The target is a TerB family tellurite resistance protein from Bacteroidota, possibly a single domain of it: MRDRKEILKDIILINGDLSLLEKELSPYSWDVEESLIVLKGIDFVTLFKKSIEDKVTFESLVKWANLIECRDDIDFETDVLQEYIFEIANPEINGELTRERVNEIILDLEMKIERTE

The starting binder is an antibody Fv with a heavy chain (HC) and a light chain (LC): VH: EVQLVQSGAEVKKPGSSVKVSCKASGGTFSGFAFSWVRQAPGQGLEWMGVILLISGFTDYAQKFQGRVTITADESTSTAYMELSSLRSEDTAVYYCARTWVTKKGTLIAYWGQGTLVTVSS VL: NFMLTQPHSVSESPGKTVTISCTRSSGSFGDLGVQWYQQRPGSAPTTVIYRNDQRFSGVPDRFSGSIDSSSNSASLTISGLKTEDEADYYCQSSESGSFSAVFGGGTKLTVL

Here is the predicted structure of the unmutated complex.
């Protein structure tokens, strides 16, 4: 049984099948007092570049967004990350994800990361 | 367009069980959650429970714990709610709801048309 | 572990503005805040407002939502009132860390 934080790191970057990774988390309680890991802007950019490179499908990004937003053990570095995750997780509210939109998000986040130099 | 189409109205006797289906179309079935909400005649909305599709995790309102089972079949894009040990006060319209659940709360995006379940002797 | 209290009914004339209140008994509304659902007679509910003030797709901009932290209440405001707005309106919120949905008792809006 792998350490919980190691499984969460794989989920954040979709380093494997999300359904199998979620099943691997099943021995751990849903409720935690504090988050165990923080999703950072650079993690988001890394994952979204994988989708532009066709290593991760947009369907997987939707599943990923829905999975991570409901979990107490994952927090977000900034509010803008949480807003992008909400956008991606809710295509029936916000429209289907496109390559153009993915690139816009990457550029926005890269600009924000550089401004904190 | 997301559409949720529920099974038809049912008449049941006290002590029996009912299983209501909810078929989703027009969107991605996996990666979301489904809630069940009921409304007794002339009454308000009452949350019954939820299923998180990617994990199969379920959570139920205390009032229904032990009597309700929520399941889903991804291959048919269908969610189910089964309520056992029916009583006359279980007479209600049962709604399935395409739900988005976060650690900060619950949002219902789309509602099914409702299924009337009547429990009478 | 909280309740949402709404007035039982409100009424107003076509073209006017109505506000429906929703008071939370304990705890704050939090980040996901309050949702508002419309239920016309004989129909299923539909989502109107989510996350306090965001309009759901297809909802006219005459519908708006707000939060007042000092009174721990939420409001649904409908301007330019039309007869088709006659419906029951429910507010909904959640406890942090809960998958449950807590509904207010509902408000019947009459347009006369």
């Amino acid at each position: 049984m792998r350490d919980r934080k190691e499984i969460l790191k794989d989920i954040i970057l979709i380093n494997g099948d999300l359904s199998l990774l979620e099943k691997e988390l099943s021995p751990y309680s849903w409720d935690v007092e504090e988050s165990l890991i923080v999703l950072k802007g650079i993690d988001f950019v890394t994952l979204f570049k994988k989708s532009i490179e066709d290593k991760v499908t947009f369907e997987s990004l939707v599943k990923w967004a829905n999975l991570i937003e409901c979990r107490d053990d994952i927090d977000f570095e900034t509010d803008v990350l949480q807003e992008y995750i909400f956008e991606i997780a809710n295509p029936e509210i916000n429209g289907e994800l496109t390559r153009e939109r993915v690139n816009e998000i990457i550029l926005d986040l890269e600009m924000k990361i550089e401004r904190t130099e | 367009e997301v559409q949720l189409v529920q099974s038809g109205a049912e008449v049941k006797k006290p002590g029996s069980s009912v299983k209501v289906s909810c078929k989703a179309s027009g969107g991605t079935f996996s990666g979301f959650a489904f809630s069940w909400v009921r409304q007794a005649p002339g009454q308000g909305l009452e949350w019954m429970g939820v299923i998180l599709l990617i994990s199969g995790f379920t959570d139920y309102a205390q009032k229904f714990q032990g009597r309700v089972t929520i399941t889903a079949d991804e291959s048919t894009s269908t969610a189910y709610m089964e309520l056992s040990s029916l009583r006359s006060e279980d007479t209600a319209v049962y709604y399935c709801a395409r739900t988005w659940v976060t650690k900060k709360g619950t949002l219902i995006a789309y509602w099914g048309q409702g299924t009337l379940v009547t429990v009478s002797s | 572990n909280f309740m949402l209290t709404q007035p039982h009914s409100v009424s107003e004339s076509p073209g006017k503005t109505v506000t429906i209140s929703c008071t939370r008994s304990s705890g704050s509304f939090g980040d996901l805040g309050v949702q508002w659902y419309q239920q016309r007679p004989g129909s299923a509910p539909t989502t109107v407002i989510y996350r306090n003030d965001q309009r759901f797709s297809g909802v006219p901009d005459r519908f708006s939502g707000s939060i007042d932290s000092s009174s721990n209440s939420a409001s649904l405001t409908i301007s330019g009132l039309k007869t088709e707005d006659e419906a029951d309106y429910y507010c909904q919120s959640s406890e942090s860390g809960s998958f449950s949905a807590v509904f207010g008792g509902g408000t019947k809006l009459t347009v006369l």

All structures and effects on binding described here are computed, and none has been tested experimentally. Numbering runs sequentially along each chain, and residues without an HC or LC label belong to the target.

The HC's third binding loop, CDR-H3, sits centrally. HC Trp100 lies against Asn66, Glu69, Phe86, Ala89 and Asn90, HC Arg98 forms a salt bridge with Glu92, and HC Lys103 hydrogen-bonds to the backbones of Glu69 and Ile74. On one side, CDR-H2 meets Glu22, Trp30, Lys63 and Leu67. On the other, LC Arg51 pairs with Glu83. Each mutant is built on and compared with the baseline, the best design so far.

Is the interaction with the target likely to be reinforced by HC S55Y and HC W100I?

Result: Yes, likely greatly reinforced. HC Ser55 reaches only Glu22, whereas the tyrosine also covers Trp30 and Leu67 and hydrogen-bonds to Arg71 and the Leu67 backbone. The smaller HC Ile100 fits against Phe86, Asn90 and Ile93. The pose shifts, and HC Arg98 gains a hydrogen bond to Asn90. Neither mutation can be credited alone, and both enter the baseline.

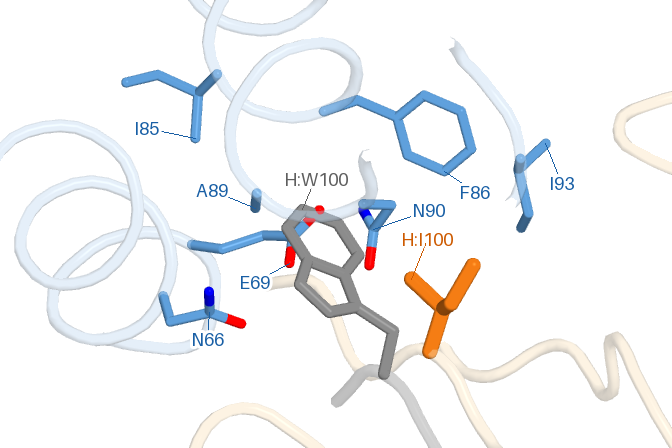
HC W100I, with the old side chain in gray, the new one in orange, and target residues including Phe86, Asn90 and Ile93 in blue. Throughout, dashed lines are the polar contacts of just the one model drawn; the description keeps to bonds found in a majority of the models.

Do HC Y55S, HC I100W and HC K104F strengthen binding to the target?

Result: No, predicted binding gets much weaker. This mutant undoes both earlier mutations and replaces HC Lys104, which rests on Gln82. It cannot be placed reliably on the target, so its contacts offer no explanation.

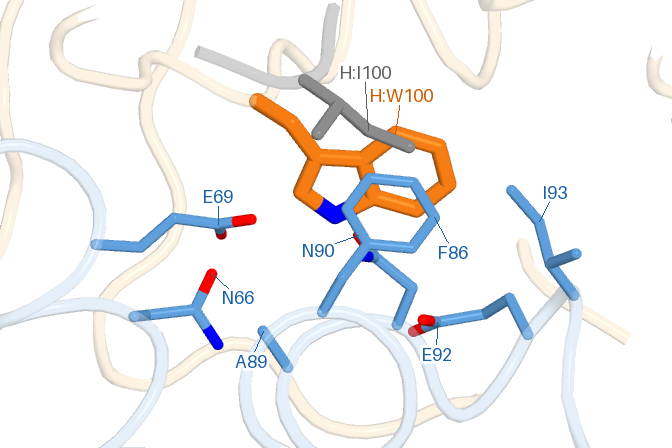
HC I100W, shown with Glu69, Phe86, Asn90 and Ile93.

HC F32W with HC I100Q: keep or toss?

Result: Toss; modelled binding worsens. HC Trp32 leans on Glu92, which the phenylalanine only grazes, but the salt bridge from HC Arg98 to Glu92 disappears. HC Gln100 hydrogen-bonds to Glu69 and the Phe86 backbone while giving up Ile93. The new bonds may not repay the cost of taking a polar group out of water.

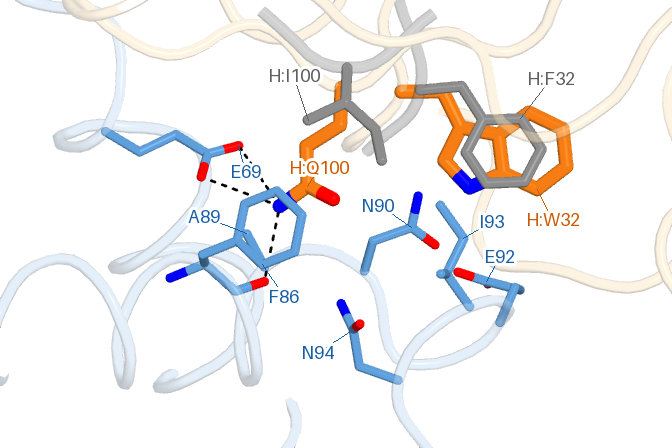
HC I100Q and HC F32W, shown with Glu69, Phe86, Glu92 and Ile93.

True or false: HC L52F and HC I100V would boost affinity.

Result: False; predicted affinity drops sharply. HC Leu52 sits against Cys70, but the phenylalanine hardly meets it. HC Val100 keeps the isoleucine's partners, yet the hydrogen bonds from HC Tyr55 to Arg71 and HC Arg98 to Asn90 are lost. The rigid ring may fit poorly and unsettle its neighbours.

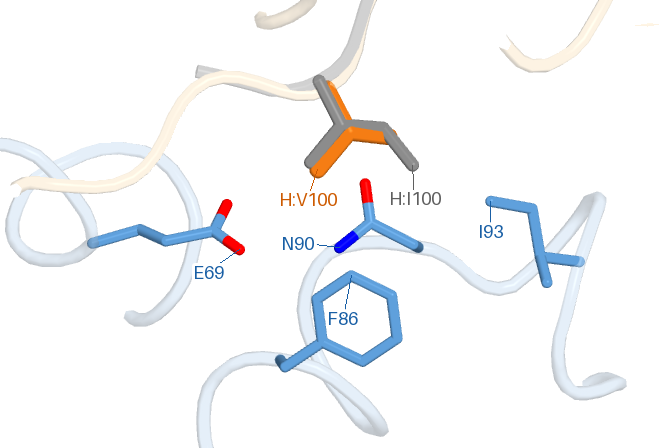
HC I100V beside Phe86, Asn90 and Ile93.

Do HC F57E and HC I100L make the antibody bind better?

Result: No, it is expected to bind far worse. HC Phe57 lies against Trp30, while glutamate, a poor match for a ring's nonpolar surface, only skims it. HC Leu100 retains Phe86, Asn90 and Ile93. The same hydrogen bonds to Arg71 and Asn90 vanish, and HC Leu52 leaves Cys70, so either mutation could contribute.

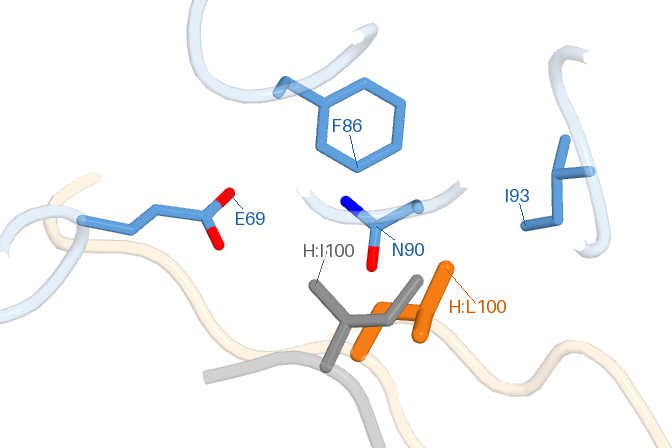
HC I100L beside Phe86, Asn90 and Ile93.

Is the interaction likely to be reinforced by HC F32H, HC I54H and HC K103L?

Result: No, likely severely undermined. HC Lys103 bonds to the Glu69 and Ile74 backbones and forms a salt bridge with Asp75; leucine merely rests against Cys70, Arg71 and Asp72. HC His54 loses most of the isoleucine's hold on Lys63, Asn66 and Leu67. HC His32 trades a faint Glu92 contact for a hydrogen bond to Asn66, apparently too little compensation.

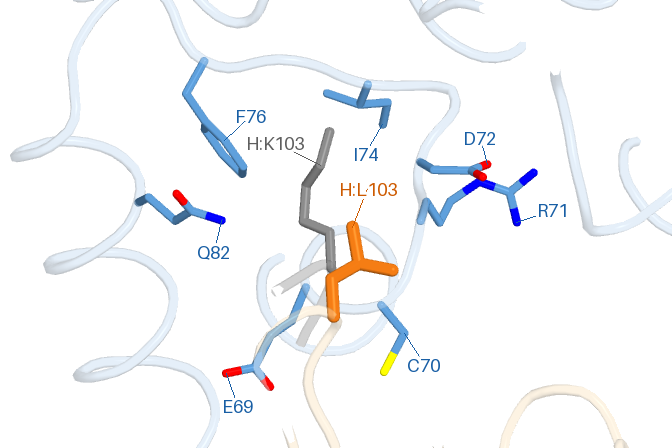
HC K103L, shown with Glu69, Cys70, Arg71, Asp72 and Ile74.

Do HC G31L and LC F56L strengthen binding?

Result: Yes, computed binding strengthens. HC Gly31 has no side chain and scarcely reaches Asn66, whereas leucine lies along Lys63 and Asn66, although HC Ile54 lets go of Lys63. LC Leu56 meets Ile93, where the phenylalanine has no stable contact. Extra buried surface plausibly explains the gain, and both mutations join the baseline.

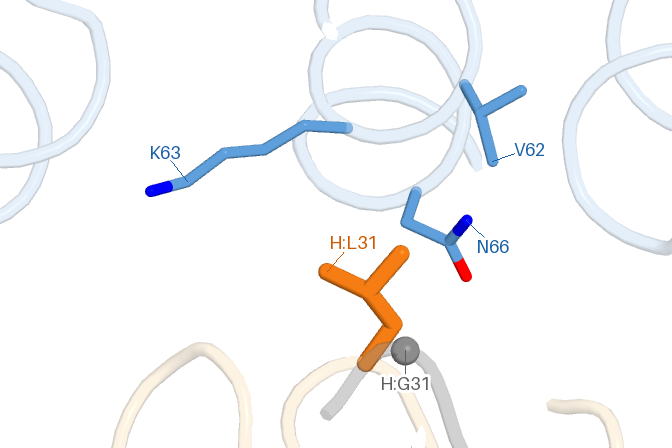
HC G31L beside Val62, Lys63 and Asn66.

HC V101A with LC D31T: keep or toss?

Result: Toss; predicted binding worsens. HC Val101 presses on Cys70, while the shorter alanine only brushes Glu69 and Cys70. LC Thr31 removes a negative charge near Asp79 but makes no lasting contact. The lost packing seems to outweigh any relief from repulsion.

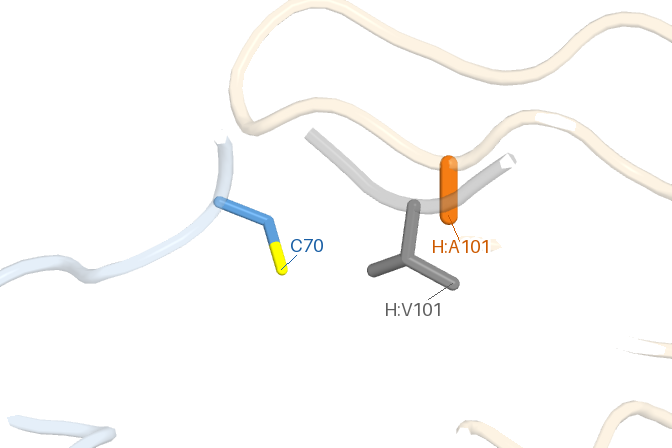
HC V101A beside Cys70.

True or false: HC R98N, HC T102W and HC K104Y would boost affinity.

Result: False; modelled affinity falls steeply. Short, neutral HC Asn98 loses the arginine's bonds to Asn90 and Glu92, and HC Tyr104 loses the lysine's contact with Gln82. HC Trp102 keeps Glu69 and adds Phe86, but its bulk may disturb CDR-H2, where HC Leu52 leaves Cys70 and HC Tyr55 loses its bond to Arg71.

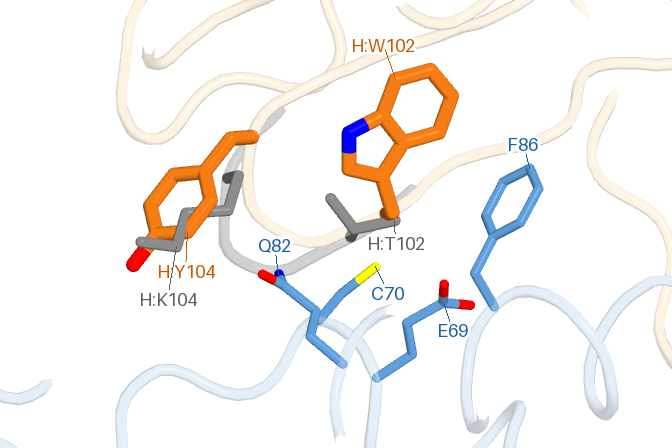
HC T102W and HC K104Y, shown with Glu69, Cys70, Gln82 and Phe86.

Do HC V101M and HC Y110L make the antibody bind better?

Result: No, it is predicted to bind worse. Although longer than valine, HC Met101 only grazes Cys70, suggesting that a compact, branched shape suits this spot. HC Leu110 lacks the tyrosine's hydroxyl and loses the hydrogen bond to the Glu92 backbone. HC Phe57 also slips off Trp30.

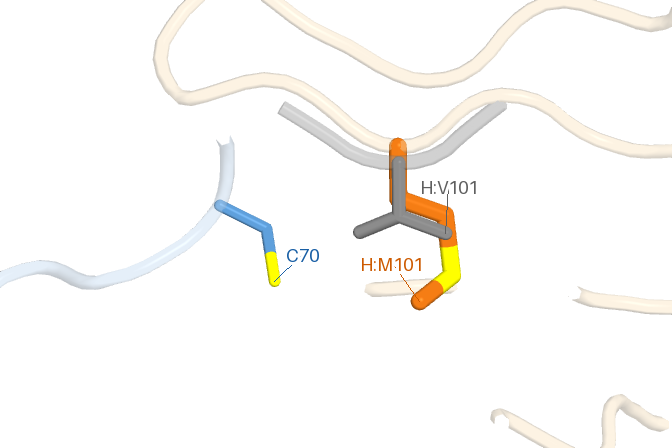
HC V101M beside Cys70.

Is the interaction likely to be reinforced by HC R98W, HC A109V and LC F99M?

Result: Yes, likely reinforced. HC Trp98 lies against Glu92, giving up the arginine's salt bridge and its hydrogen bond to Asn90. HC Val109 touches Ile93 less than alanine does, and LC Met99 keeps the Trp30 contact. These contacts do not readily explain the gain, though the broad tryptophan ring may help, as may LC Asp31 no longer sitting near Asp79. All three mutations enter the baseline.

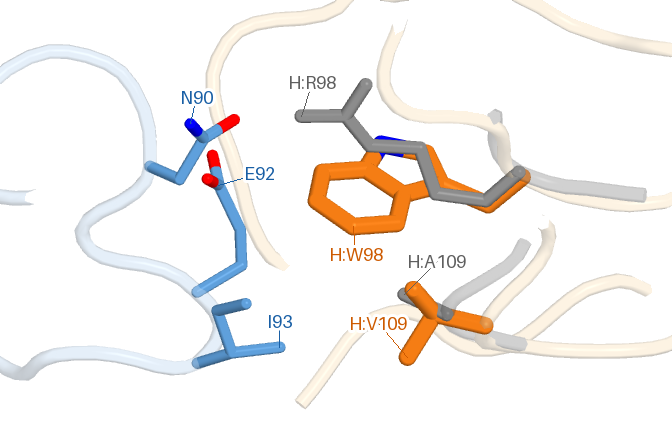
HC R98W and HC A109V beside Asn90, Glu92 and Ile93.

Do HC Y55E, HC F57I and HC Y110F strengthen binding?

Result: No, computed binding gets weaker. HC Glu55 forms a salt bridge with Arg71, but sits near the negative Glu22 and forfeits the tyrosine's contacts with Trp30 and Leu67. HC Ile57 still meets Trp30. HC Phe110 keeps Ile93 but has no hydroxyl to offer the Glu92 backbone. Losing either tyrosine could matter.

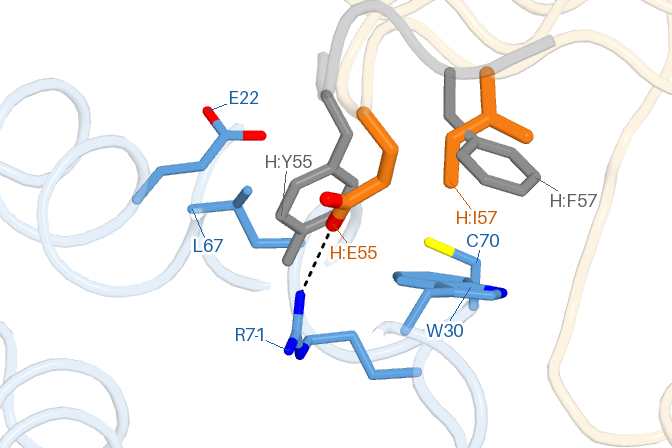
HC Y55E and HC F57I, shown with Glu22, Trp30, Leu67 and Arg71.

HC I100V with HC K104Y: keep or toss?

Result: Either. Predicted binding is about the same, and the baseline stays. HC Val100 loses Ile93, which HC Trp98 and HC Val109 now cover. HC Tyr104 keeps touching Gln82 and trades the lysine's hydrogen bond for contact with Phe76. Valine's apparent tolerance here casts suspicion on its earlier companion, HC L52F, although the baseline has changed since.

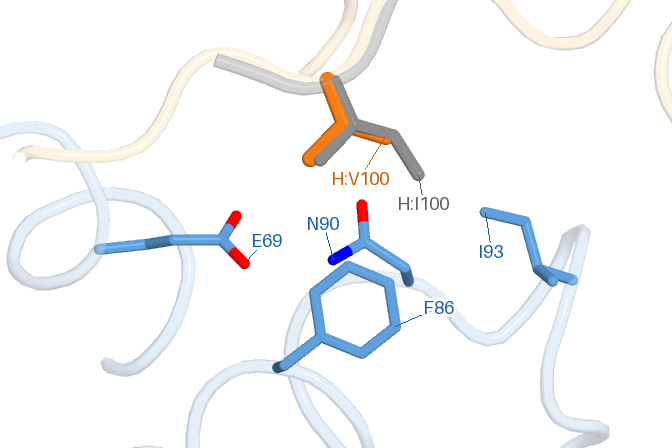
HC I100V, shown with Glu69, Phe86, Asn90 and Ile93.

True or false: HC T102N and HC Y110D would boost affinity.

Result: False; expected affinity goes down. HC Thr102 touches Glu69 and Phe86, while asparagine keeps only Glu69. HC Asp110 loses the tyrosine's hold on Ile93 and the Glu92 backbone. A short acidic side chain probably suits neither of those neighbours.

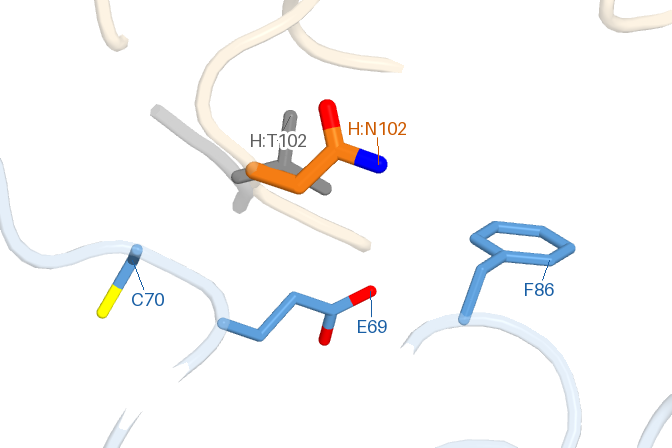
HC T102N beside Glu69, Cys70 and Phe86.

Do HC I54V and HC Y55S make the antibody bind better?

Result: No, it is modelled to bind worse. HC Val54 preserves the contacts with Asn66 and Leu67, but HC Ser55 retains only Trp30 from the tyrosine's wide footprint, making it the likelier cause. Farther away, HC Lys103 loses its salt bridge with Asp75.

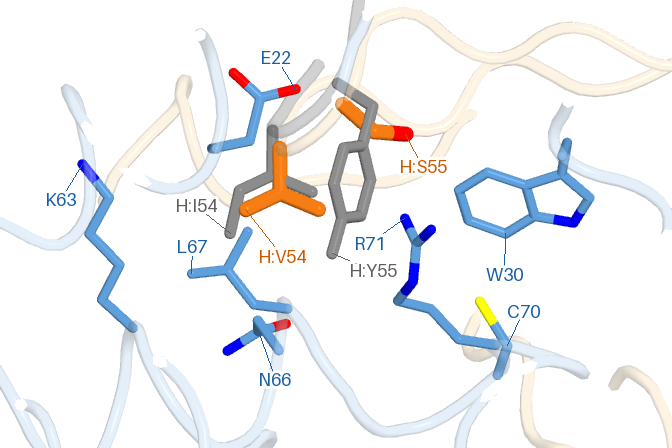
HC Y55S and HC I54V, shown with Glu22, Trp30, Asn66 and Leu67.

Is the interaction likely to be reinforced by HC K103N and LC D31Y?

Result: No, likely left about as it is, so the baseline stays. HC Asn103 keeps the bonds to the Glu69 and Ile74 backbones and exchanges the Asp75 salt bridge for a hydrogen bond to Gln82. Unlike the aspartate, LC Tyr31 reaches Gln82 and bonds to its backbone, while HC Lys104 loses packing there. Gains and losses appear to cancel.

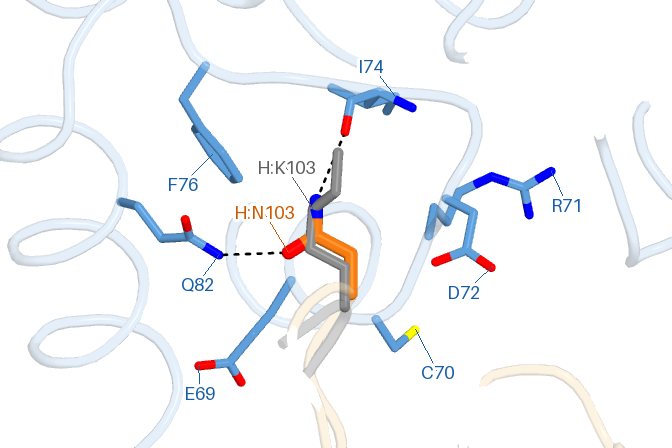
HC K103N, shown with Glu69, Asp72, Ile74 and Gln82.

Do HC Y55S and HC I100W strengthen binding?

Result: No, predicted binding gets much weaker. HC Ser55 again keeps only Trp30. HC Trp100 adds Ala89 and a hydrogen bond to Glu69, but HC Tyr110 loses its contacts with Glu92 and Ile93, and HC Lys103 loses Asp75. The fall exceeds that of HC Y55S with HC I54V, suggesting that tryptophan crowds this site.

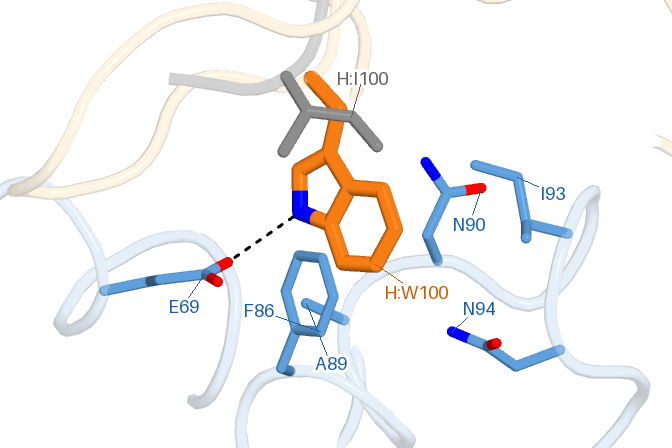
HC I100W, shown with Glu69, Phe86, Ala89, Asn90 and Ile93.

The best design carries HC G31L, S55Y, R98W, W100I and A109V with LC F56L and F99M. Its interface is modelled with confidence, and it is predicted to bind far better than the start.

Its sequence is: VH: EVQLVQSGAEVKKPGSSVKVSCKASGGTFSLFAFSWVRQAPGQGLEWMGVILLIYGFTDYAQKFQGRVTITADESTSTAYMELSSLRSEDTAVYYCAWTIVTKKGTLIVYWGQGTLVTVSS VL: NFMLTQPHSVSESPGKTVTISCTRSSGSFGDLGVQWYQQRPGSAPTTVIYRNDQRLSGVPDRFSGSIDSSSNSASLTISGLKTEDEADYYCQSSESGSMSAVFGGGTKLTVL

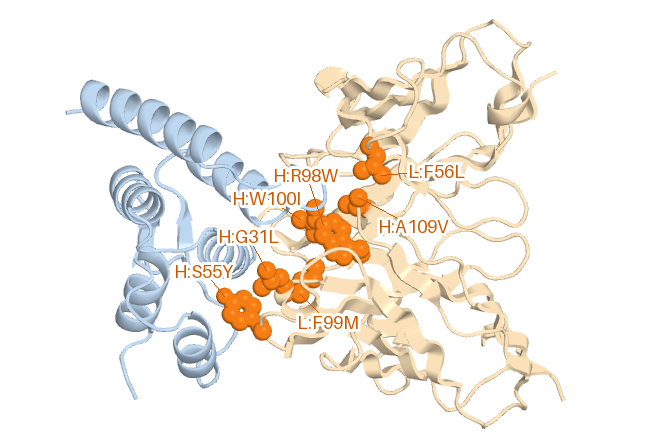
The final complex, with the target in pale blue, the binder in pale orange, and side chains that differ from the start as orange spheres.

Against this target, the predictions favor above all a tyrosine at HC 55, spanning Glu22, Trp30, Leu67, Cys70 and Arg71, together with a compact, branched hydrophobic residue at HC 100, such as isoleucine, against Phe86, Asn90 and Ile93. Around these, they favor aliphatic side chains at HC 31, 52, 54 and 101 for the stretch from Lys63 to Cys70, and phenylalanine at HC 57 beside Trp30. The Glu92 and Ile93 loop appears to suit tryptophan at HC 98 and a hydrogen-bonding tyrosine at HC 110. HC 103 seems to need a polar residue, lysine or asparagine, that preserves the bonds to the target's backbone.

Because the mutations come in groups, each preference is an inference. The predictions argue against serine or glutamate at HC 55, tryptophan or glutamine at HC 100, a bulky ring at HC 52, leucine at HC 103, and acidic residues at HC 57 or 110. They also caution against judging a mutation by a new hydrogen bond or salt bridge without checking what packing is lost around it.